# Tuning an antibody Fv against PqqD

The target is coenzyme PQQ synthesis protein D (PqqD) from Desulfobulbaceae.

Target sequence: MNIKIKLNSIYRQADNIVTRKVMDETLLVPISGDLASMDELYTLNDTGAFIWQALDGTRTLAEIGKQLEQEYDTPLEAIEVDMLEIMSGLAGAGLIDGEA

Starting Fv: VH: EVQLQESGPSLVKPSQTLSLTCSVTGDSIADQPWSWIRKFPGNKLEYMGYIYSYDYTYYHPSLKSRISITRDTSKNQYYLQLNSVTTEDTATYYCASYFLDVWGAGTTVTVSS VL: DIVLTQSPATLSVTPGDSVSLSCRASQSVYRKLHWYQQKSHESPRLLIKYVNNLESGIPSRFSGSGSGTDFTLSINSVETEDFGMYFCQQSNNDPSTFGGGTKLEIK

This is the structural model for those sequences.
């Protein structure tokens, strides 16, 4: 079942995912469960890593986007569209849980 | 169920403006980005751009000087305008959700004298 | 722009055959590669997102694989309803781009 990404929804990291930082990229490394058999590790750039670290089940994506706006000199709308793309990728890889 | 439907003229003369409407039912357009795509004769698909909240837009660089995407959230519609068309703009035009998982039926527009 | 090259341009098969359709990107698109089917007189239909994530309602005979620059859509035991056009699409770089398509036709 595919998670539909909504800015007013709250999401959290899937269980048993650790991060590894390699140069300027963050790798998501599943350490148990079905995800541990993935053919390719999931990489995130700095923006993706920021979002990933904020997925603790307490904030909506809209709230996380406002935090990103404070960190980057980029219009909130552009950040939100980028977040929808990043979250859709994480959902497709089974790396997040969330309320629909 | 989200549904999209394109409407507008099927024939436009060269140098005129092509104007299309996408009507969305089953969800509000206000909180998501929405796309326009076209398919040329010969099966070539081109992503044209999207519109998002506060009328933020993204346009394909090759169309940037001629394209305008706008919306009216009170009517739950968004619009495509393509200025100064030529016969090379003859295509089937689709509206679609940003993730391209829901598409309209498409409308064929011919640019001809 | 990222160019997606699909091959072959046309693939003629008999129902029951298994086939693979290729999509090659001009630079890495990581896992942001998606597959669509388009039958005559219909709109495109999303089959697979993010390389290998099957869209709801798509038969399990469809599968995807690959990473980086080389991607494959596989159909195990083609059925008559599968004939039509297949397109890949990348969402890694703006503008998003599509491949030129593979026509799957009856032999």

All structures and binding outcomes here are computed predictions, not laboratory measurements.

## L:Ser96Ala

With L:Ser96Ala, the complex is predicted to be about as stable as that of the reference, the best design so far and initially the starting Fv. (H: and L: mark the binder's heavy and light chains, target residues are unprefixed, and each chain is numbered sequentially.) Neither residue at this CDR-L3 position holds a target contact, so the hydroxyl appears dispensable. Only improvements are carried forward, and this swap is dropped.

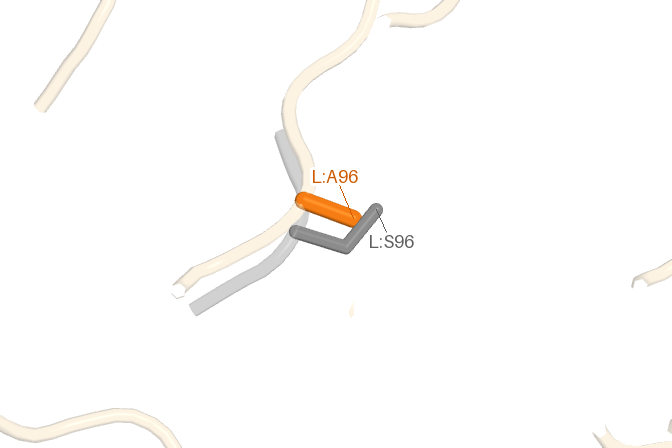
L:Ser96Ala, with the old side chain gray and the new orange; target residues, otherwise blue, are too distant to appear. Dashes in these pictures mark polar contacts in a single prediction; some don't hold up in repeat predictions, and the text doesn't count them.

## L:Leu54Asn

Between the reference and the L:Leu54Asn candidate, the prediction favors neither. The CDR-L2 leucine only grazes Asn2, so little seems lost when asparagine finds no lasting partner.

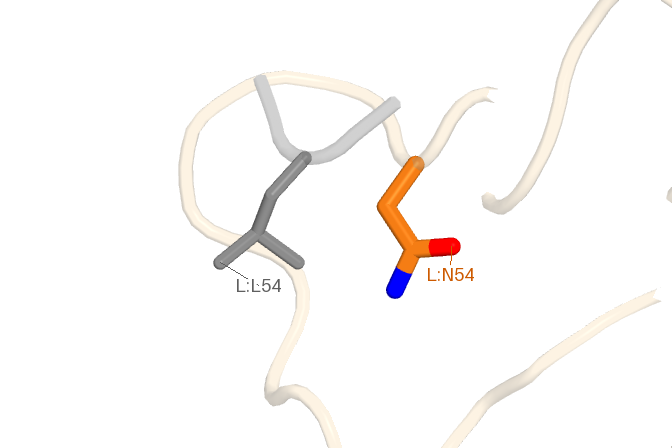
L:Leu54Asn, with no target residue near enough to draw.

## H:Tyr50Ile

Modelled with the target, H:Tyr50Ile seems no different as a binder. This CDR-H2 position loses its packing on Val81, and the pose shifts, removing the H:Tyr52 hydrogen bond to Glu80 and further packing on Ala78 and Val81. New contacts may compensate: H:Asp27 forms a salt bridge with Lys6, and the H:Ala30 backbone hydrogen-bonds to Asn8.

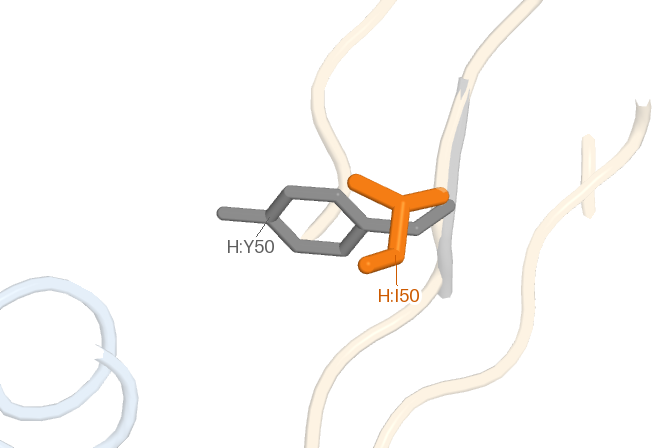
H:Tyr50Ile, with the old binder overlaid on the new pose.

## H:Tyr50Glu and H:Tyr52Asp

The candidate carrying H:Tyr50Glu and H:Tyr52Asp behaves in the model as a severely compromised binder. In the reference, both tyrosines rest against Val81, while H:Tyr52 also packs against Glu77 and hydrogen-bonds to Glu80. The candidate cannot be placed reliably. Probably the pair sacrifices aromatic packing while bringing negative charge to an acidic helix.

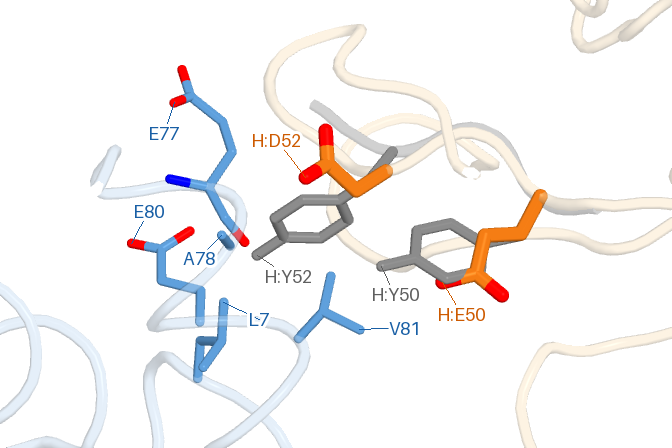
H:Tyr50Glu and H:Tyr52Asp overlaid on the reference pose, near Glu77, Glu80 and Val81.

## H:Tyr54Pro

Swap in H:Tyr54Pro and the Fv is expected to bind much like the reference. Proline gives up the CDR-H2 tyrosine's contact with Glu77, and H:Tyr50 leaves Val81. Neither contact appears essential.

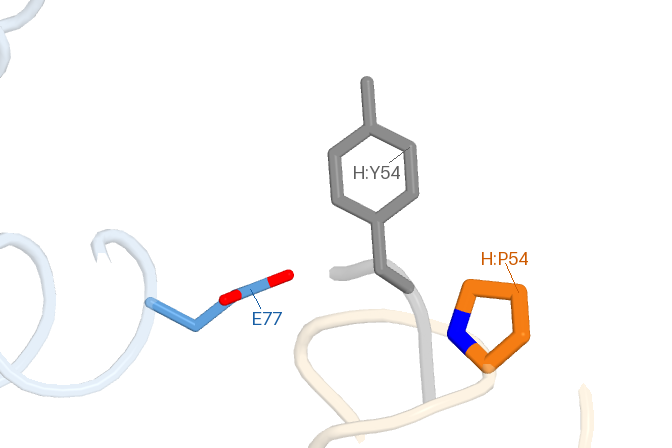
H:Tyr54Pro beside Glu77.

## H:Ser53His

Introducing H:Ser53His lowers the predicted affinity. The CDR-H2 serine just brushes Glu77, whereas histidine hydrogen-bonds to Glu80. The contacts do not explain the decline, but they show that an added hydrogen bond need not bring a net gain.

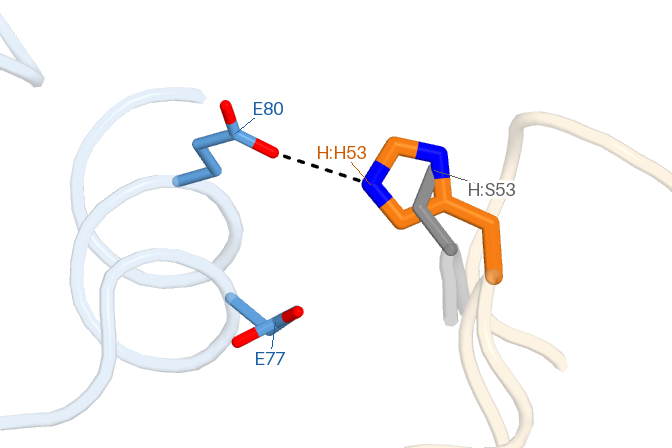
H:Ser53His with Glu77 and Glu80.

## H:Ser53Asn and L:Leu54Phe

If the binder acquires H:Ser53Asn and L:Leu54Phe, the computed complex is about as stable as before. Like the residues they replace, H:Asn53 only skims Glu77 and L:Phe54 only skims Asn2. Neither the amide nor the ring finds a substantial new contact.

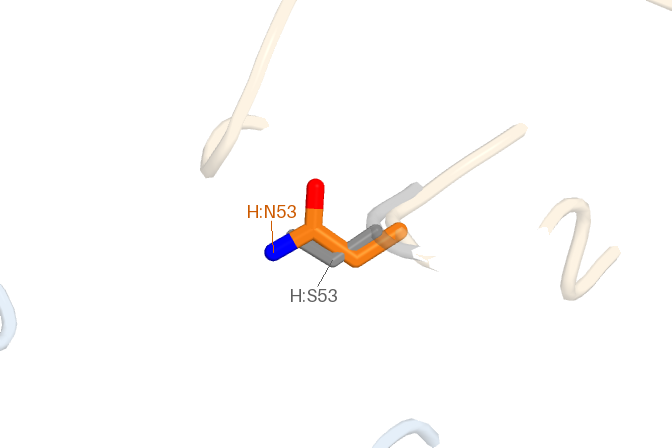
H:Ser53Asn, with no target residue in drawing range.

## L:Ser91Pro

Of the reference and L:Ser91Pro, neither is the better predicted binder. Proline removes a CDR-L3 hydrogen bond to Glu85. The pose shifts, and packing is lost between H:Tyr98 and Val81 and between L:Asn53 and Gly92. The contacts leave unexplained why these losses are tolerated.

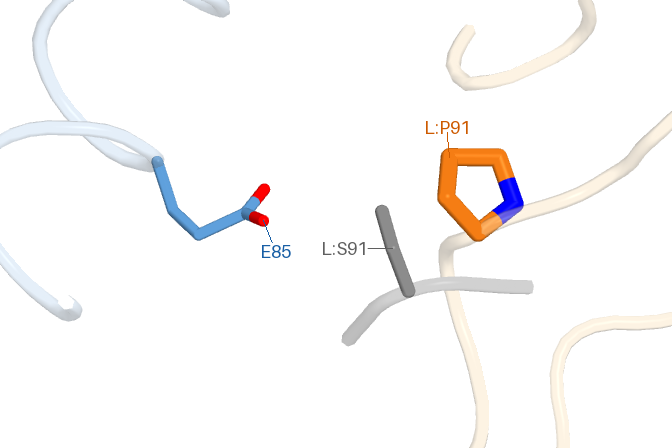
L:Ser91Pro beside Glu85.

## L:Glu55Asn

The modelled L:Glu55Asn candidate appears to bind about as well as the reference. The CDR-L2 glutamate hydrogen-bonds to Asn2, while the shorter asparagine has no persistent contact. That bond may be worth little, as often happens when water can satisfy both partners.

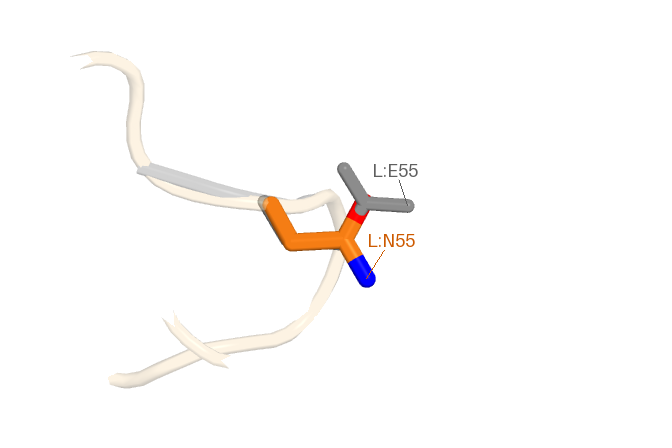
L:Glu55Asn, with the old binder superimposed on the new pose.

## H:Tyr52Trp

Candidate H:Tyr52Trp behaves as the reference's near equal in predicted binding. Tryptophan preserves the packing against Glu77 and Val81 and the hydrogen bond to Glu80, while trading packing on Glu80 for Leu7. An aromatic ring bearing a hydrogen-bond donor seems to suit this site in either form.

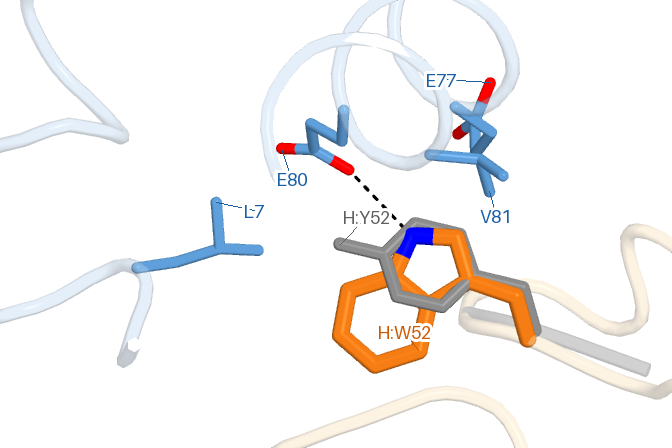
H:Tyr52Trp among Leu7, Glu77, Glu80 and Val81.

## H:Asp31His and H:Pro33Leu

Swap in H:Asp31His and H:Pro33Leu, and the Fv ends up a weaker predicted binder. In the reference's CDR-H1, the aspartate hardly reaches Leu7, while the proline sits against Val81 and Leu84. The candidate has no dependable pose. Losing the compact, rigid proline may spoil a hydrophobic fit, although neither swap is tested alone.

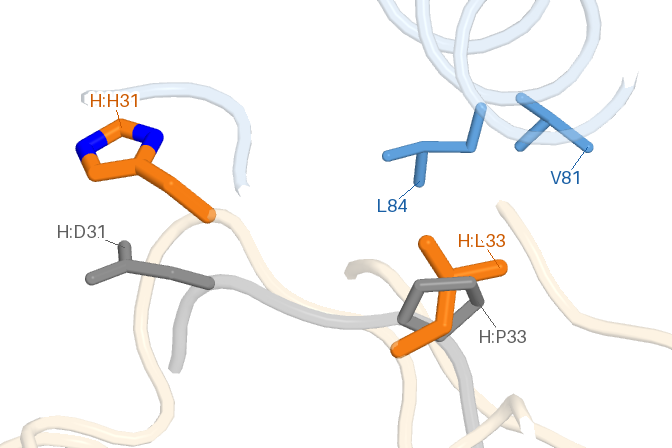
H:Asp31His and H:Pro33Leu, with Val81 and Leu84.

## L:Ser56Asp

Introducing L:Ser56Asp raises the predicted affinity. The CDR-L2 serine makes only glancing contact with Asn2 in the target's N-terminal loop, whereas aspartate, a good acceptor, hydrogen-bonds to it. The pose shifts, the L:Leu54 backbone also bonds to Asn2, and L:Glu55 forms a salt bridge with Lys4.

This polar network plausibly outweighs the costs: L:Lys49 approaches the like-charged Lys4, H:Tyr98 leaves Val81, and L:Asn53 stops packing against Gly92. The candidate becomes the reference.

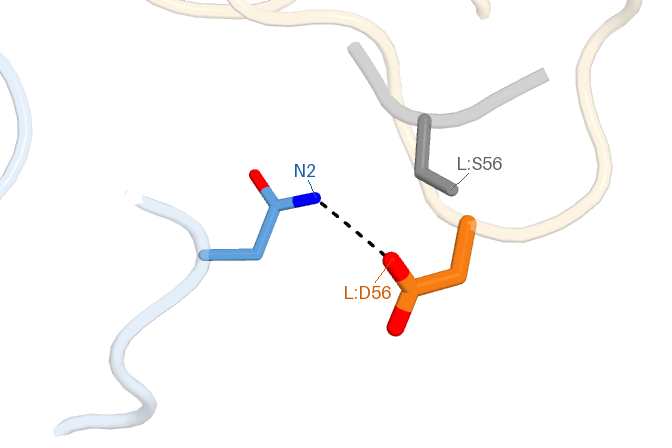
L:Ser56Asp beside Asn2.

## H:Tyr56Met

With H:Tyr56Met, the complex is expected to be about as stable as the new reference. The CDR-H2 tyrosine lies across Glu77, Ala78 and Val81, and methionine retains the nonpolar contacts with Ala78 and Val81. H:Ser53 gains a hydrogen bond to Glu77 as H:Tyr50 loses Val81. A flexible hydrophobic side chain apparently suffices, but offers no advantage.

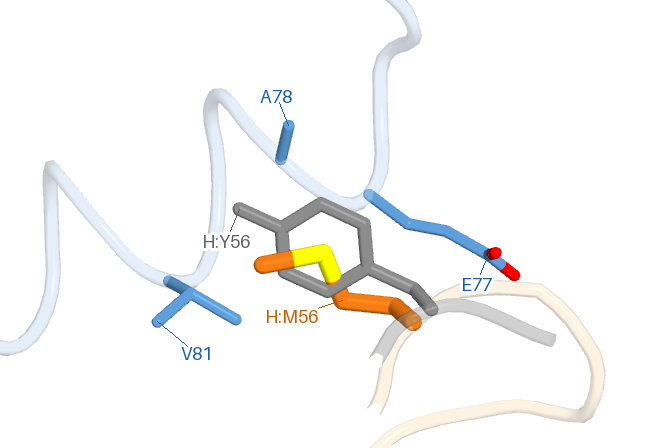
H:Tyr56Met with Glu77, Ala78 and Val81.

## H:Tyr52Arg and H:Tyr98Arg

Between the reference and the candidate with H:Tyr52Arg and H:Tyr98Arg, the reference is by far the better predicted binder. Its H:Tyr52 engages Glu77, Glu80 and Val81, while H:Tyr98 in CDR-H3 packs against and hydrogen-bonds to Glu85. The arginines yield no trustworthy pose. Opposite charge alone seems unable to replace aromatic packing on this acidic surface, though the loss cannot be assigned to either swap.

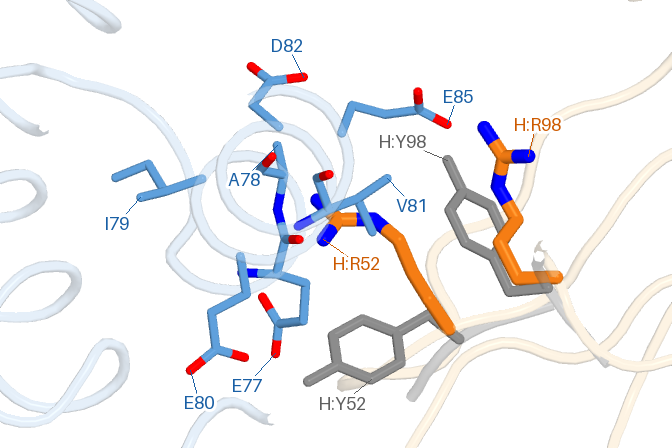
H:Tyr52Arg and H:Tyr98Arg overlaid on the reference pose, near Glu77, Glu80, Val81 and Glu85.

## H:Asp101Trp

Modelled in the complex, H:Asp101Trp seems to leave binding unchanged. This CDR-H3 swap exchanges a salt bridge with Lys4 for packing against Asn2 and Ser88. As the pose moves, H:Asp27 pairs with Lys4, H:Pro33 slides from Leu84 to Val81, and H:Tyr98 loses its hydrogen bond to Glu85. Gains and losses presumably cancel.

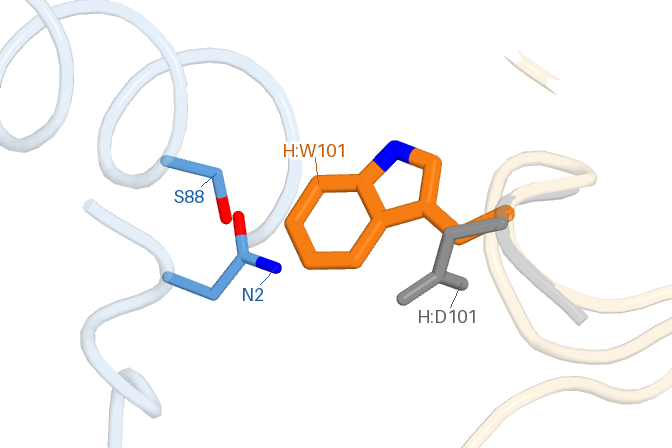
H:Asp101Trp with Asn2 and Ser88, the old binder overlaid on the new pose.

## H:Tyr98Phe and L:Asn52Lys

The candidate with H:Tyr98Phe and L:Asn52Lys behaves as an improved binder in the prediction. Phenylalanine forfeits the hydrogen bond to Glu85, but still packs against that residue and adds Val81. Position L:52 in CDR-L2 has no stable target contact before or after. Elsewhere, L:Arg31 packs against Glu40, L:Lys49 meets Asn2, and L:Tyr50 hydrogen-bonds to the Gly89 backbone.

Better nonpolar packing could account for the gain, but so could an indirect effect of the lysine. Both swaps enter the reference.

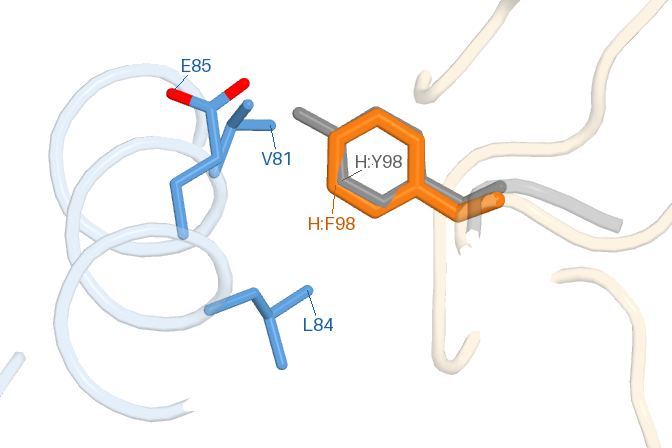
H:Tyr98Phe with Val81, Leu84 and Glu85.

## L:Asn53Val

Swap in L:Asn53Val and the Fv is predicted to bind more strongly. The CDR-L2 asparagine hydrogen-bonds to the Gly92 backbone, whereas valine packs against that residue. Glycine leaves an open patch on a helix, which a compact nonpolar side chain may cover at a lower desolvation cost than an amide. The swap is kept.

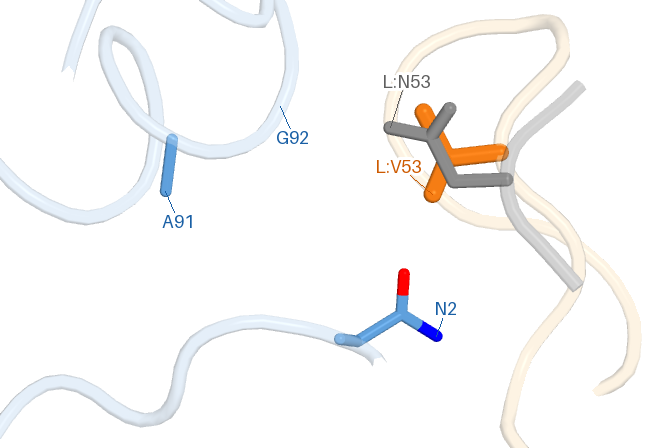
L:Asn53Val with Asn2, Ala91 and Gly92.

## What PqqD wants from a binder

The best design combines L:Ser56Asp, H:Tyr98Phe, L:Asn52Lys and L:Asn53Val. It is predicted to bind far better than the start, and its interface is modelled with confidence.

Final Fv: VH: EVQLQESGPSLVKPSQTLSLTCSVTGDSIADQPWSWIRKFPGNKLEYMGYIYSYDYTYYHPSLKSRISITRDTSKNQYYLQLNSVTTEDTATYYCASFFLDVWGAGTTVTVSS VL: DIVLTQSPATLSVTPGDSVSLSCRASQSVYRKLHWYQQKSHESPRLLIKYVKVLEDGIPSRFSGSGSGTDFTLSINSVETEDFGMYFCQQSNNDPSTFGGGTKLEIK

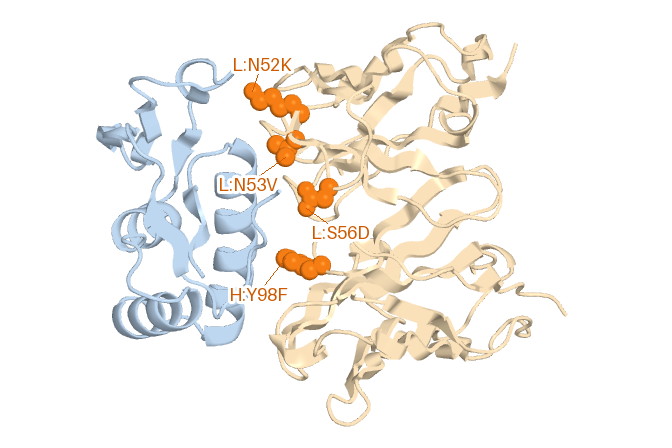
The final complex, with the target pale blue, the binder pale orange and the changed side chains as orange spheres.

The predictions favor aromatic and nonpolar packing along the helical surface from Glu77 to Gly92, despite its acidity. H:52 suits an aromatic hydrogen-bond donor, tyrosine or tryptophan, facing Glu80, and H:56 accepts tyrosine or methionine over Ala78 and Val81. Phenylalanine at H:98, tested only alongside L:Lys52, covers Val81 and Glu85, and valine at L:53 suits Gly92. H:Pro33, H:Phe99 and L:Tyr50 complete this surface, and L:Arg31 rests on Glu40 and Tyr42, though none of these is varied alone.

At the target's N-terminal loop, the predictions favor polar partners: aspartate at L:56 and the L:54 backbone bond to Asn2, while L:Glu55 pairs with Lys4.

They disfavor replacing pairs of interface tyrosines with charged residues, whether acids at H:50 and H:52 or arginines at H:52 and H:98. Less severely, they disfavor histidine at H:53 and the combination of H:Asp31His with H:Pro33Leu.